# Mutations in a minibinder against a Leptospira HicB-like antitoxin

The target was the HicB-like antitoxin of toxin-antitoxin system domain-containing protein from Leptospira.

Target sequence: MISYPAILTEDKNEGGYTVEFPDLPGCITEGDTLEEALAFAKDALLLYLESIDSRKIKIPRPSERKGKNVFQIRPERKSGLRFS

Starting binder: DKKSAKLLSIVLERVQIAASLIPDSEVRGRAMERAYKAAGERPGEKSAREVAEAVVDAFEDELAADVDDDDINERLAAYLRRLLRVIRRLLRR

A model of the two together, with the target as the first chain:
Amino acid sequence: MISYPAILTEDKNEGGYTVEFPDLPGCITEGDTLEEALAFAKDALLLYLESIDSRKIKIPRPSERKGKNVFQIRPERKSGLRFS
Amino acid sequence: DKKSAKLLSIVLERVQIAASLIPDSEVRGRAMERAYKAAGERPGEKSAREVAEAVVDAFEDELAADVDDDDINERLAAYLRRLLRVIRRLLRR
């Protein structure tokens, strides 16, 4: 069972949260509430992994990250993903 | 200044990664070509922030023209639009 840490940062200017995955360069998204940002983080993670897997790019392993703004996001399996 | 140059570097890296998610190699190539052209056309004249904004604008314009009409492309297009919104949040700081 695999999950990736996501770092959520509150945007004080526009409200909402930005999401980034330290292990997955460019896998970023945002949401207007915490709950929305977490839902979009799951969608972004799955799409990112599907895309790099289909292009035979090595999927990075998740690192360990802790903090109150760190959330563990598990990709929902749709099909055929391979993790290294 | 150093912060602005670092910002441009971050924006270009994120645009390159976003482009790598585009399955159509011709769309991917055009999007990156426009982004690099925007980055290269303003050496020394504009701030790094202004160059980064032009890079994002050029990339977004290419995506609007070419990415969207299929089911899988619709999910990717939605994700890329959110990714660009994150980058624009950085630029508005």

None of these binders was made or assayed, and all structures and effects on binding were computed predictions.

## L21Y, L83F and V86N

The first candidate changed binder L21 in helix 1, which lay against target S51, and two helix 4 residues: L83, on target I28, and V86, on target T29 and E30. It ranked far worse than the starting design, which remained the incumbent. No reliable binding arrangement emerged. Larger rings and a polar amide may have fitted poorly where aliphatic side chains had sat, but their effects could not be separated.

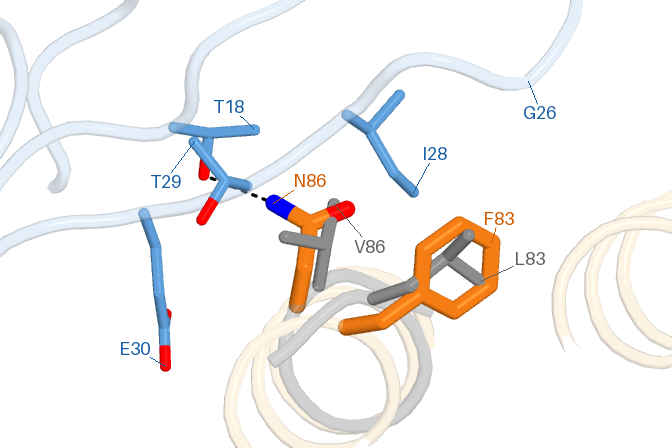
V86N and L83F near target T18, G26, I28, T29 and E30, with old side chains gray, new ones orange and target residues blue. Each close-up shows one of several predicted models, with close polar atoms joined by dashes; the text counts only contacts that most of the models share.

## R75L, Y79V and R89Y

In helix 4, R75 touched target L47 and paired with E50, while Y79 contacted target A44 and L47 and hydrogen-bonded to the G26 and I28 backbone. R89 formed salt bridges with target D11 and E30 and also reached G15 and T18. Replacing all three scored far below the incumbent. The binder could not be placed with confidence, plausibly because so much polar anchoring went at once.

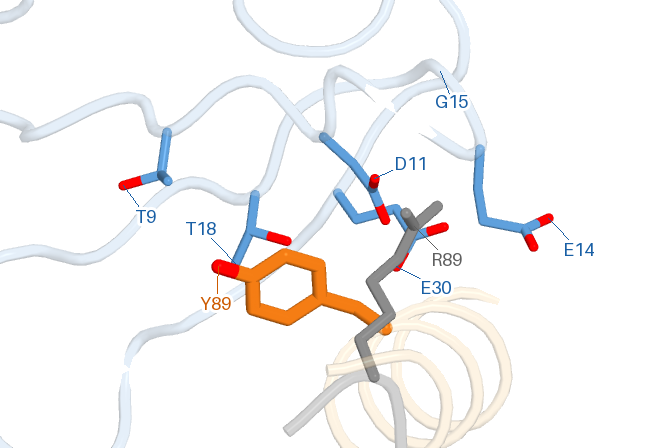
R89Y with target T9, D11, E14, G15, T18 and E30.

## L21K, R28I and R92Y

Binder L21 touched target S51, R28 in helix 2 sat near the like-charged target R55, and R92 in helix 4 paired with target E14. The candidate ranked about level with the incumbent and was not kept. The binder shifted, K21 and I28 found no lasting partners, and Y92 only grazed target N13. Relief of charge repulsion may have offset the lost contacts.

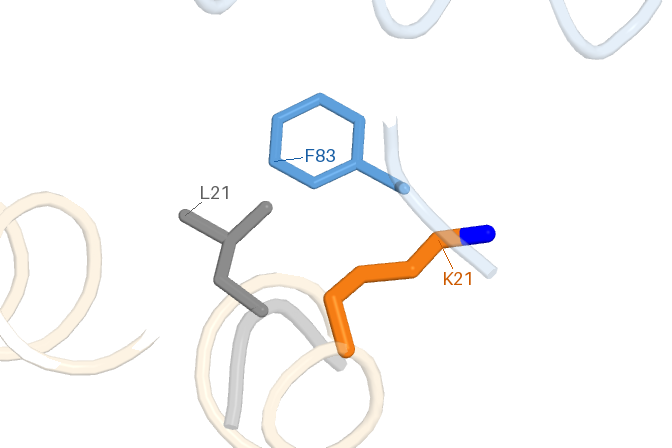
L21K with target F83, the old binder superimposed on the new pose.

## S20M

Binder S20, in helix 1, hydrogen-bonded through its backbone to target R55. With methionine there, the candidate ranked better and became the incumbent. The backbone bond persisted, while binder R14 lost target I28 and binder Y79 lost its bond to target G26. These contacts did not explain the gain.

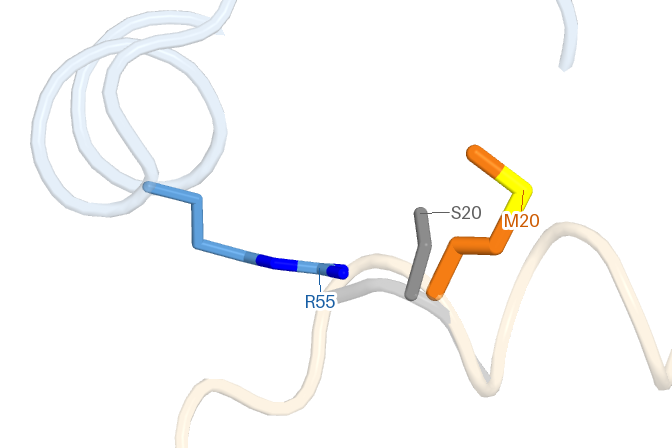
S20M beside target R55.

## R82L

Binder R82, in helix 4, rested against target F40. Leucine at this position was expected to hurt greatly. The complex no longer had a dependable geometry. Since leucine can also pack on an aromatic ring, the result suggested that arginine's reach or charged tip mattered on this acidic target.

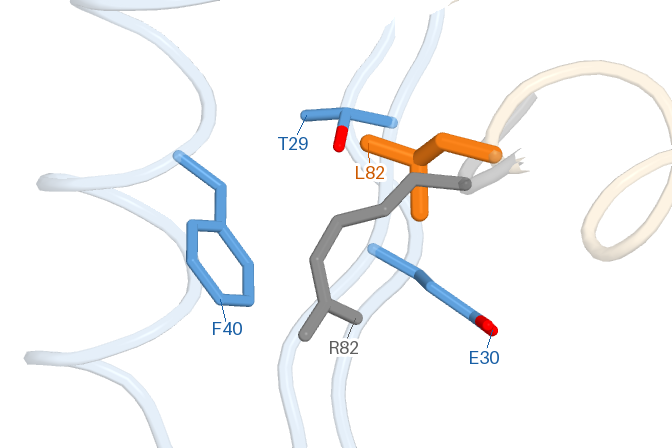
R82L with target T29, E30 and F40.

## R28Y, R75W and R82V

Three binder arginines were replaced: R28 near target R55, R75 on target L47 and E50, and R82 on target F40. The result ranked far worse, with no credible placement on the target. Losing R82 might have been enough, given the leucine result, although valine was not tried alone.

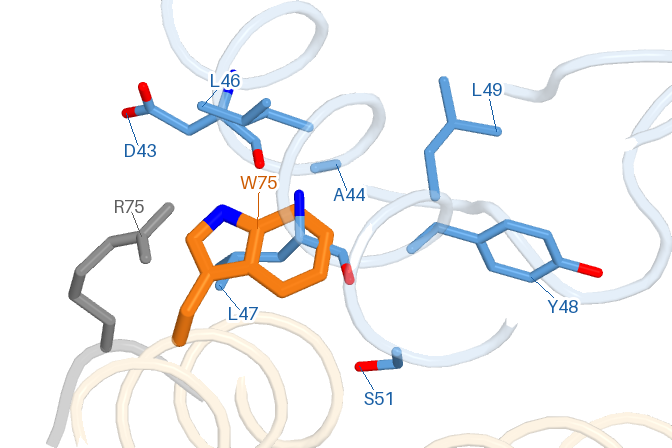
R75W superimposed on the earlier pose, with target D43, A44, L46, L47, Y48, L49 and S51.

## R14S, K46R and R85K

In the incumbent, neither R14 in helix 1 nor the loop residue K46 held a lasting target contact, and R85 in helix 4 formed a salt bridge with target E30. This candidate scored far above the incumbent and replaced it, carrying all three mutations forward with S20M.

S14 hydrogen-bonded to the backbone of target G26, K85 kept the salt bridge, and R46 stayed unengaged. The binder shifted, bringing its E13 against target G26 and into a salt bridge with target R55, which binder Q16 also touched. Binder R28 no longer sat near that arginine, and M20 lost its backbone bond to it. A small serine may have let helix 1 settle against the target loop, though no mutation was isolated.

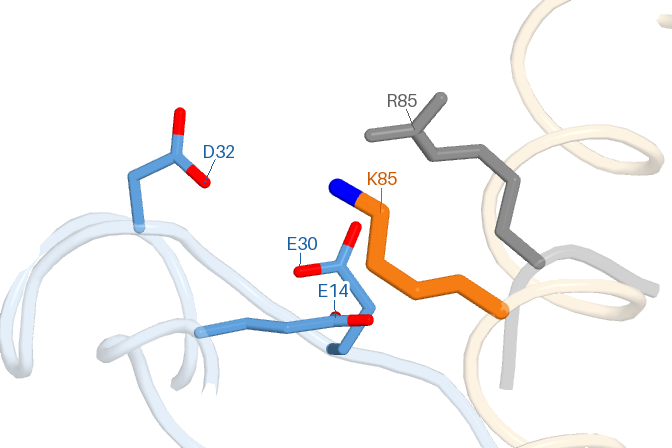
R85K with target E14, E30 and D32.

## Q16Y

Binder Q16, in helix 1, lay against target R55. The tyrosine variant ranked worse. Y16 kept that contact and added target S51, but binder M20 lost target S54. The ring may have won its extra packing at the expense of the methionine one helical turn away.

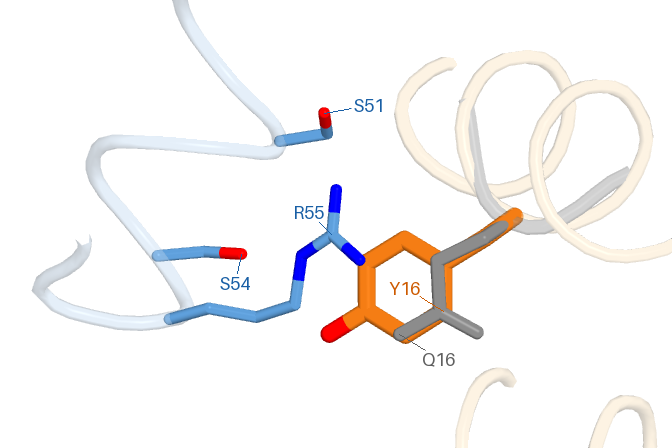
Q16Y with target S51, S54 and R55.

## I17R, V86A and R92K

Binder I17, in helix 1, nestled among target G26, C27, L47 and Y48. V86 covered target T18 and I28 to E30, and R92 paired with target D11 and E14. Together the mutations scored far below the incumbent. Among those target partners, R17 kept only Y48, A86 lost T18 and K92 lost D11. A long, charged residue probably suited the largely nonpolar site of I17 poorly, though the other changes may have contributed.

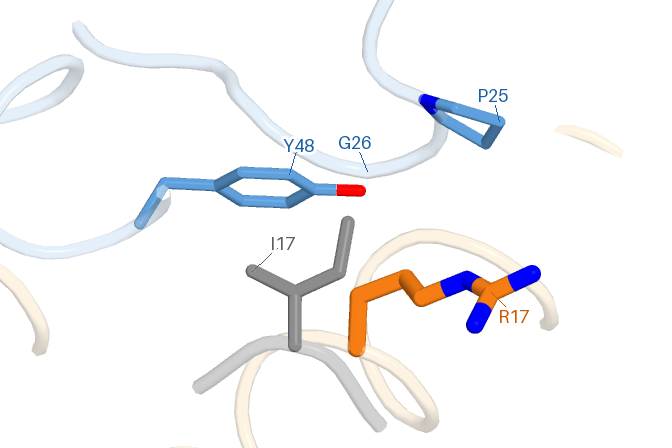
I17R with target P25, G26 and Y48, the old binder superimposed on the new pose.

## Q16Y, I17T and L91A

Binder Q16 touched target R55, I17 spanned the target's G26 loop and L47 helix, and L91 in helix 4 had no regular partner. The combination was expected to hurt substantially. Y16 stayed on target R55, but T17 left its site for packing and a backbone hydrogen bond with target S51. Binder M20 traded target E50 and S54 for R55, suggesting that helix 1 was seated less well.

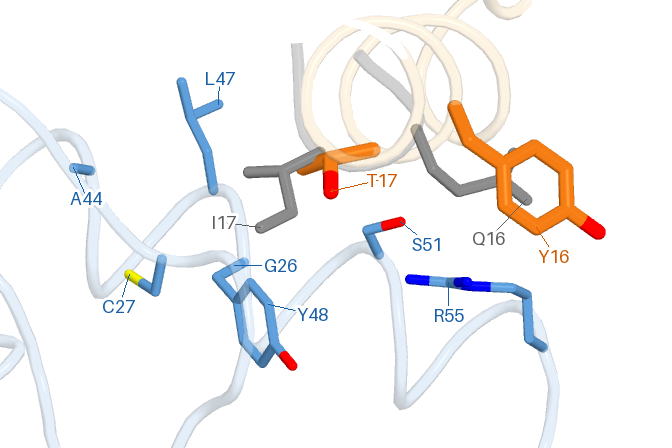
I17T and Q16Y with target G26, C27, A44, L47, Y48, S51 and R55.

## Q16Y, I17T and L21I

The same mutations at binder Q16 and I17 were joined by one at L21, which touched target L47. This candidate ranked far worse than the incumbent. Y16 had no stable contact, T17 reached only target Y48, and I21 moved to target S51. Binder M20 again lost target E50 and S54, so disturbed packing along helix 1 was a likely cause.

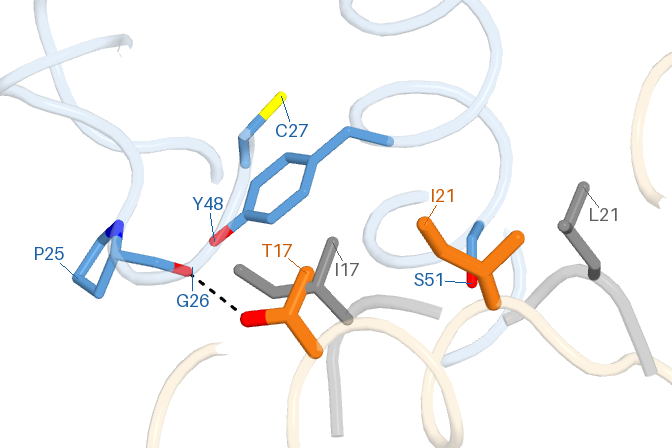
I17T and L21I with target P25, G26, C27, Y48 and S51, the old binder superimposed on the new pose.

## Q16E, M20Q and Y79M

All three binder positions faced the target helix: Q16 at R55, M20 at E50, S51 and S54, and Y79 at A44 and L47. The candidate scored far below the incumbent. Despite its complementary charge, E16 did not engage target R55. Q20 touched target S51 and R55, M79 kept only target L47, and binder I17 lost target G26 and C27. Poorer packing by both binder helices may have been responsible.

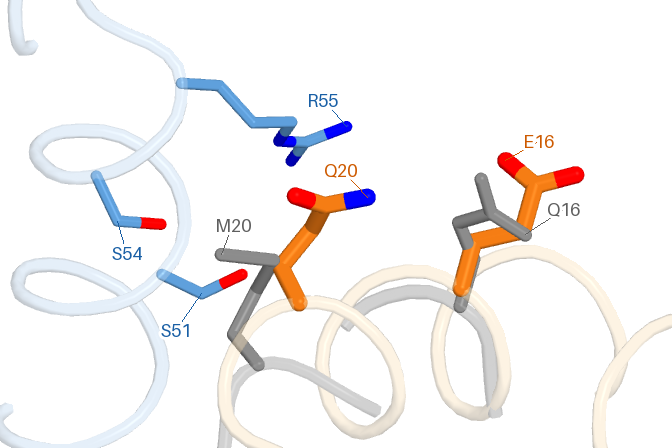
M20Q and Q16E with target S51, S54 and R55, the old binder superimposed on the new pose.

## I17T

Here binder I17, which contacted target G26, C27, L47 and Y48, was changed alone. Threonine ranked worse. It held target L47 and Y48 but no longer reached the loop residues. Both side chains are β-branched, so isoleucine's extra length and nonpolar surface probably helped it bridge loop and helix.

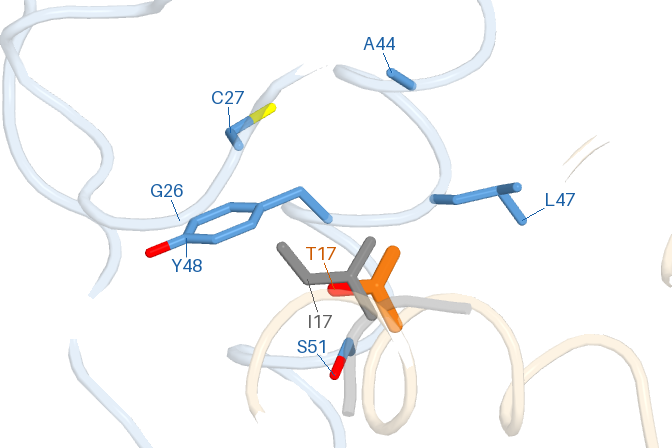
I17T with target G26, C27, A44, L47, Y48 and S51.

## E13Q, L21E and V86Y

Binder E13 touched target G26 and paired with R55, L21 met target L47, and V86 lay across the target strands. These mutations were expected to hurt badly. Q13 touched target P25 and formed no salt bridge, E21 came close to the like-charged target E50, and Y86 kept only target T18 and I28. Less favorable charges and an oversized ring were both plausible causes.

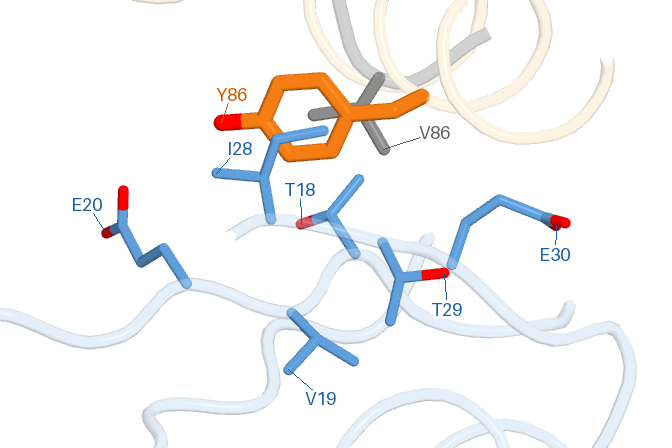
V86Y with target T18, V19, E20, I28, T29 and E30.

## V86A

Binder V86, on target T18, I28, T29 and E30, was shortened to alanine. The ranking was essentially unchanged, and the incumbent stayed. A86 retained all but T18, suggesting that a small side chain sufficed and that this mutation alone had not caused the drop seen with I17R and R92K. Binder E13 and Q16 lost target R55, perhaps offset by new contacts such as binder I10 on target I28.

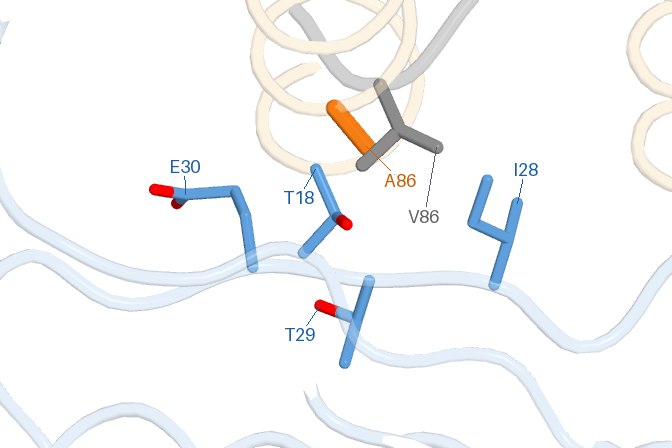
V86A with target T18, I28, T29 and E30.

## Q16M, L90R and R92K

Binder Q16 rested on target R55, L90 in helix 4 just brushed target E20, and R92 paired with target D11 and E14. The candidate ranked far worse. R90 gained a salt bridge to target E20, but the binder shifted, M16 disengaged and K92 scarcely reached target E14. Binder E13 and S14 also lost target G26. The new ion pair apparently could not repay these losses.

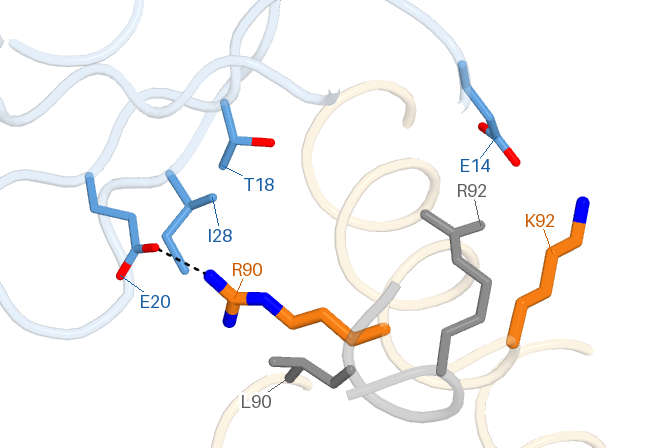
R92K and L90R with target E14, T18, E20 and I28, the old binder superimposed on the new pose.

## I10V, R82Y and R89Q

Binder I10, in helix 1, lightly contacted target G26 and I28. R82 hydrogen-bonded to target T29 and lay on E30 and F40, while R89 paired with target D11 and E14 and bonded to G15 and T18. This set scored far below the incumbent and yielded no trustworthy pose. That matched the earlier replacements of R82, although losing R89 may have added to the damage.

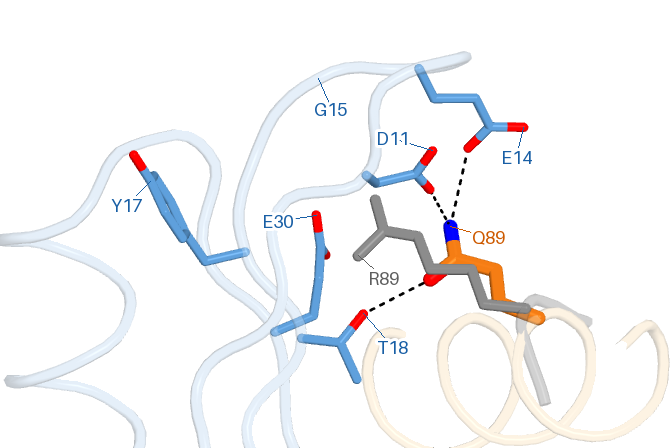
R89Q with target D11, E14, G15, Y17, T18 and E30.

## I17V, Y79R and R89L

Binder I17 bridged the target loop and helix, Y79 covered target A44 and L47, and R89 held the polar network around target D11. The candidate ranked worse. V17 touched only target L47, Y48 and S51, and L89 only target T18. R79 kept target L47 and hydrogen-bonded to the target D43 backbone, which may have partly compensated for the lost loop contacts and salt bridges.

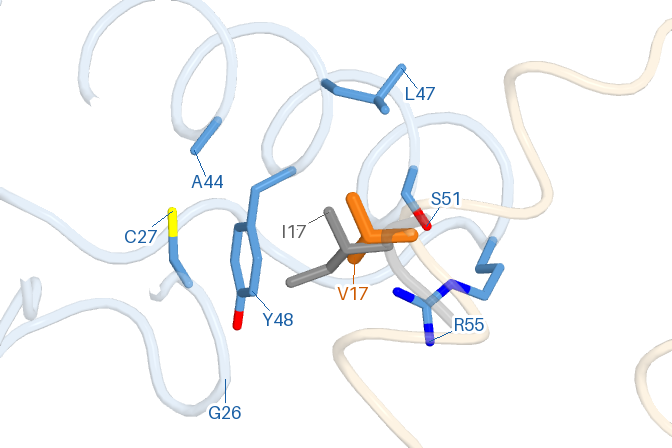
I17V with target G26, C27, A44, L47, Y48, S51 and R55.

## Q16N

Binder Q16, lying against target R55, was shortened by one methylene. The change was expected to hurt greatly. N16 made only glancing contact with target S51 and R55. Reduced reach was at most a partial explanation, since the V86A candidate had lost the same R55 contact without penalty.

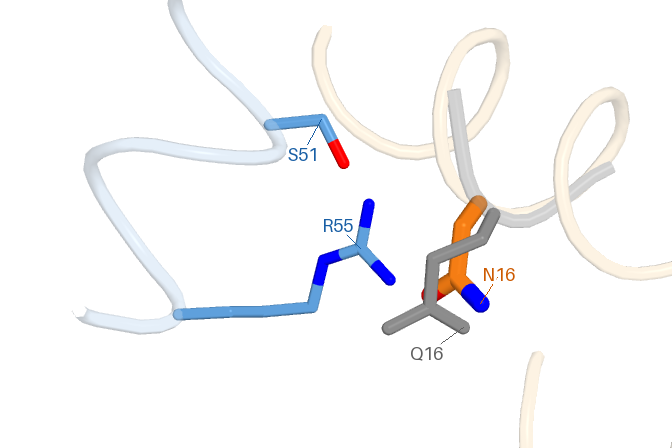
Q16N with target S51 and R55.

## The final design and what the predictions favored

The best design carried R14S, S20M, K46R and R85K. It ranked far better than the start and had a confidently predicted interface.

Final binder: DKKSAKLLSIVLESVQIAAMLIPDSEVRGRAMERAYKAAGERPGERSAREVAEAVVDAFEDELAADVDDDDINERLAAYLRRLLKVIRRLLRR

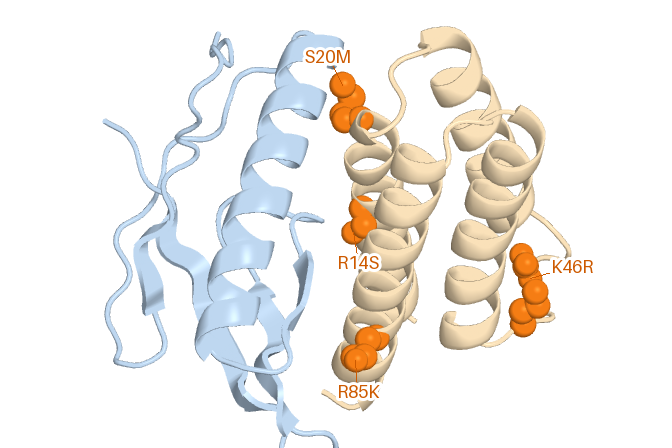
The final complex, with the target pale blue, the binder pale orange and side chains that differ from the start as orange spheres.

On binder helix 1, the predictions favored nonpolar packing with polar edges. Isoleucine at 17 joined the target's G26 loop to its L47 and Y48, methionine at 20 lay along target E50 to S54, and L21 covered target L47. Glutamine at 16 outranked both asparagine and tyrosine. S14 bonded to the target G26 backbone and E13 paired with target R55, though neither contribution was isolated.

On helix 4, they favored Y79, L83 and a small residue at 86 for packing, with basic residues toward the target's acidic D11, E14 and E30. Arginine at 82 had the clearest support, while K85, R89 and R92 supplied the salt bridges. The changes to avoid were replacing R82, shortening I17 or making it polar, and, on evidence from combined mutations only, adding bulk at 86 or acid at 21. A new contact was not expected to help when it displaced several established ones.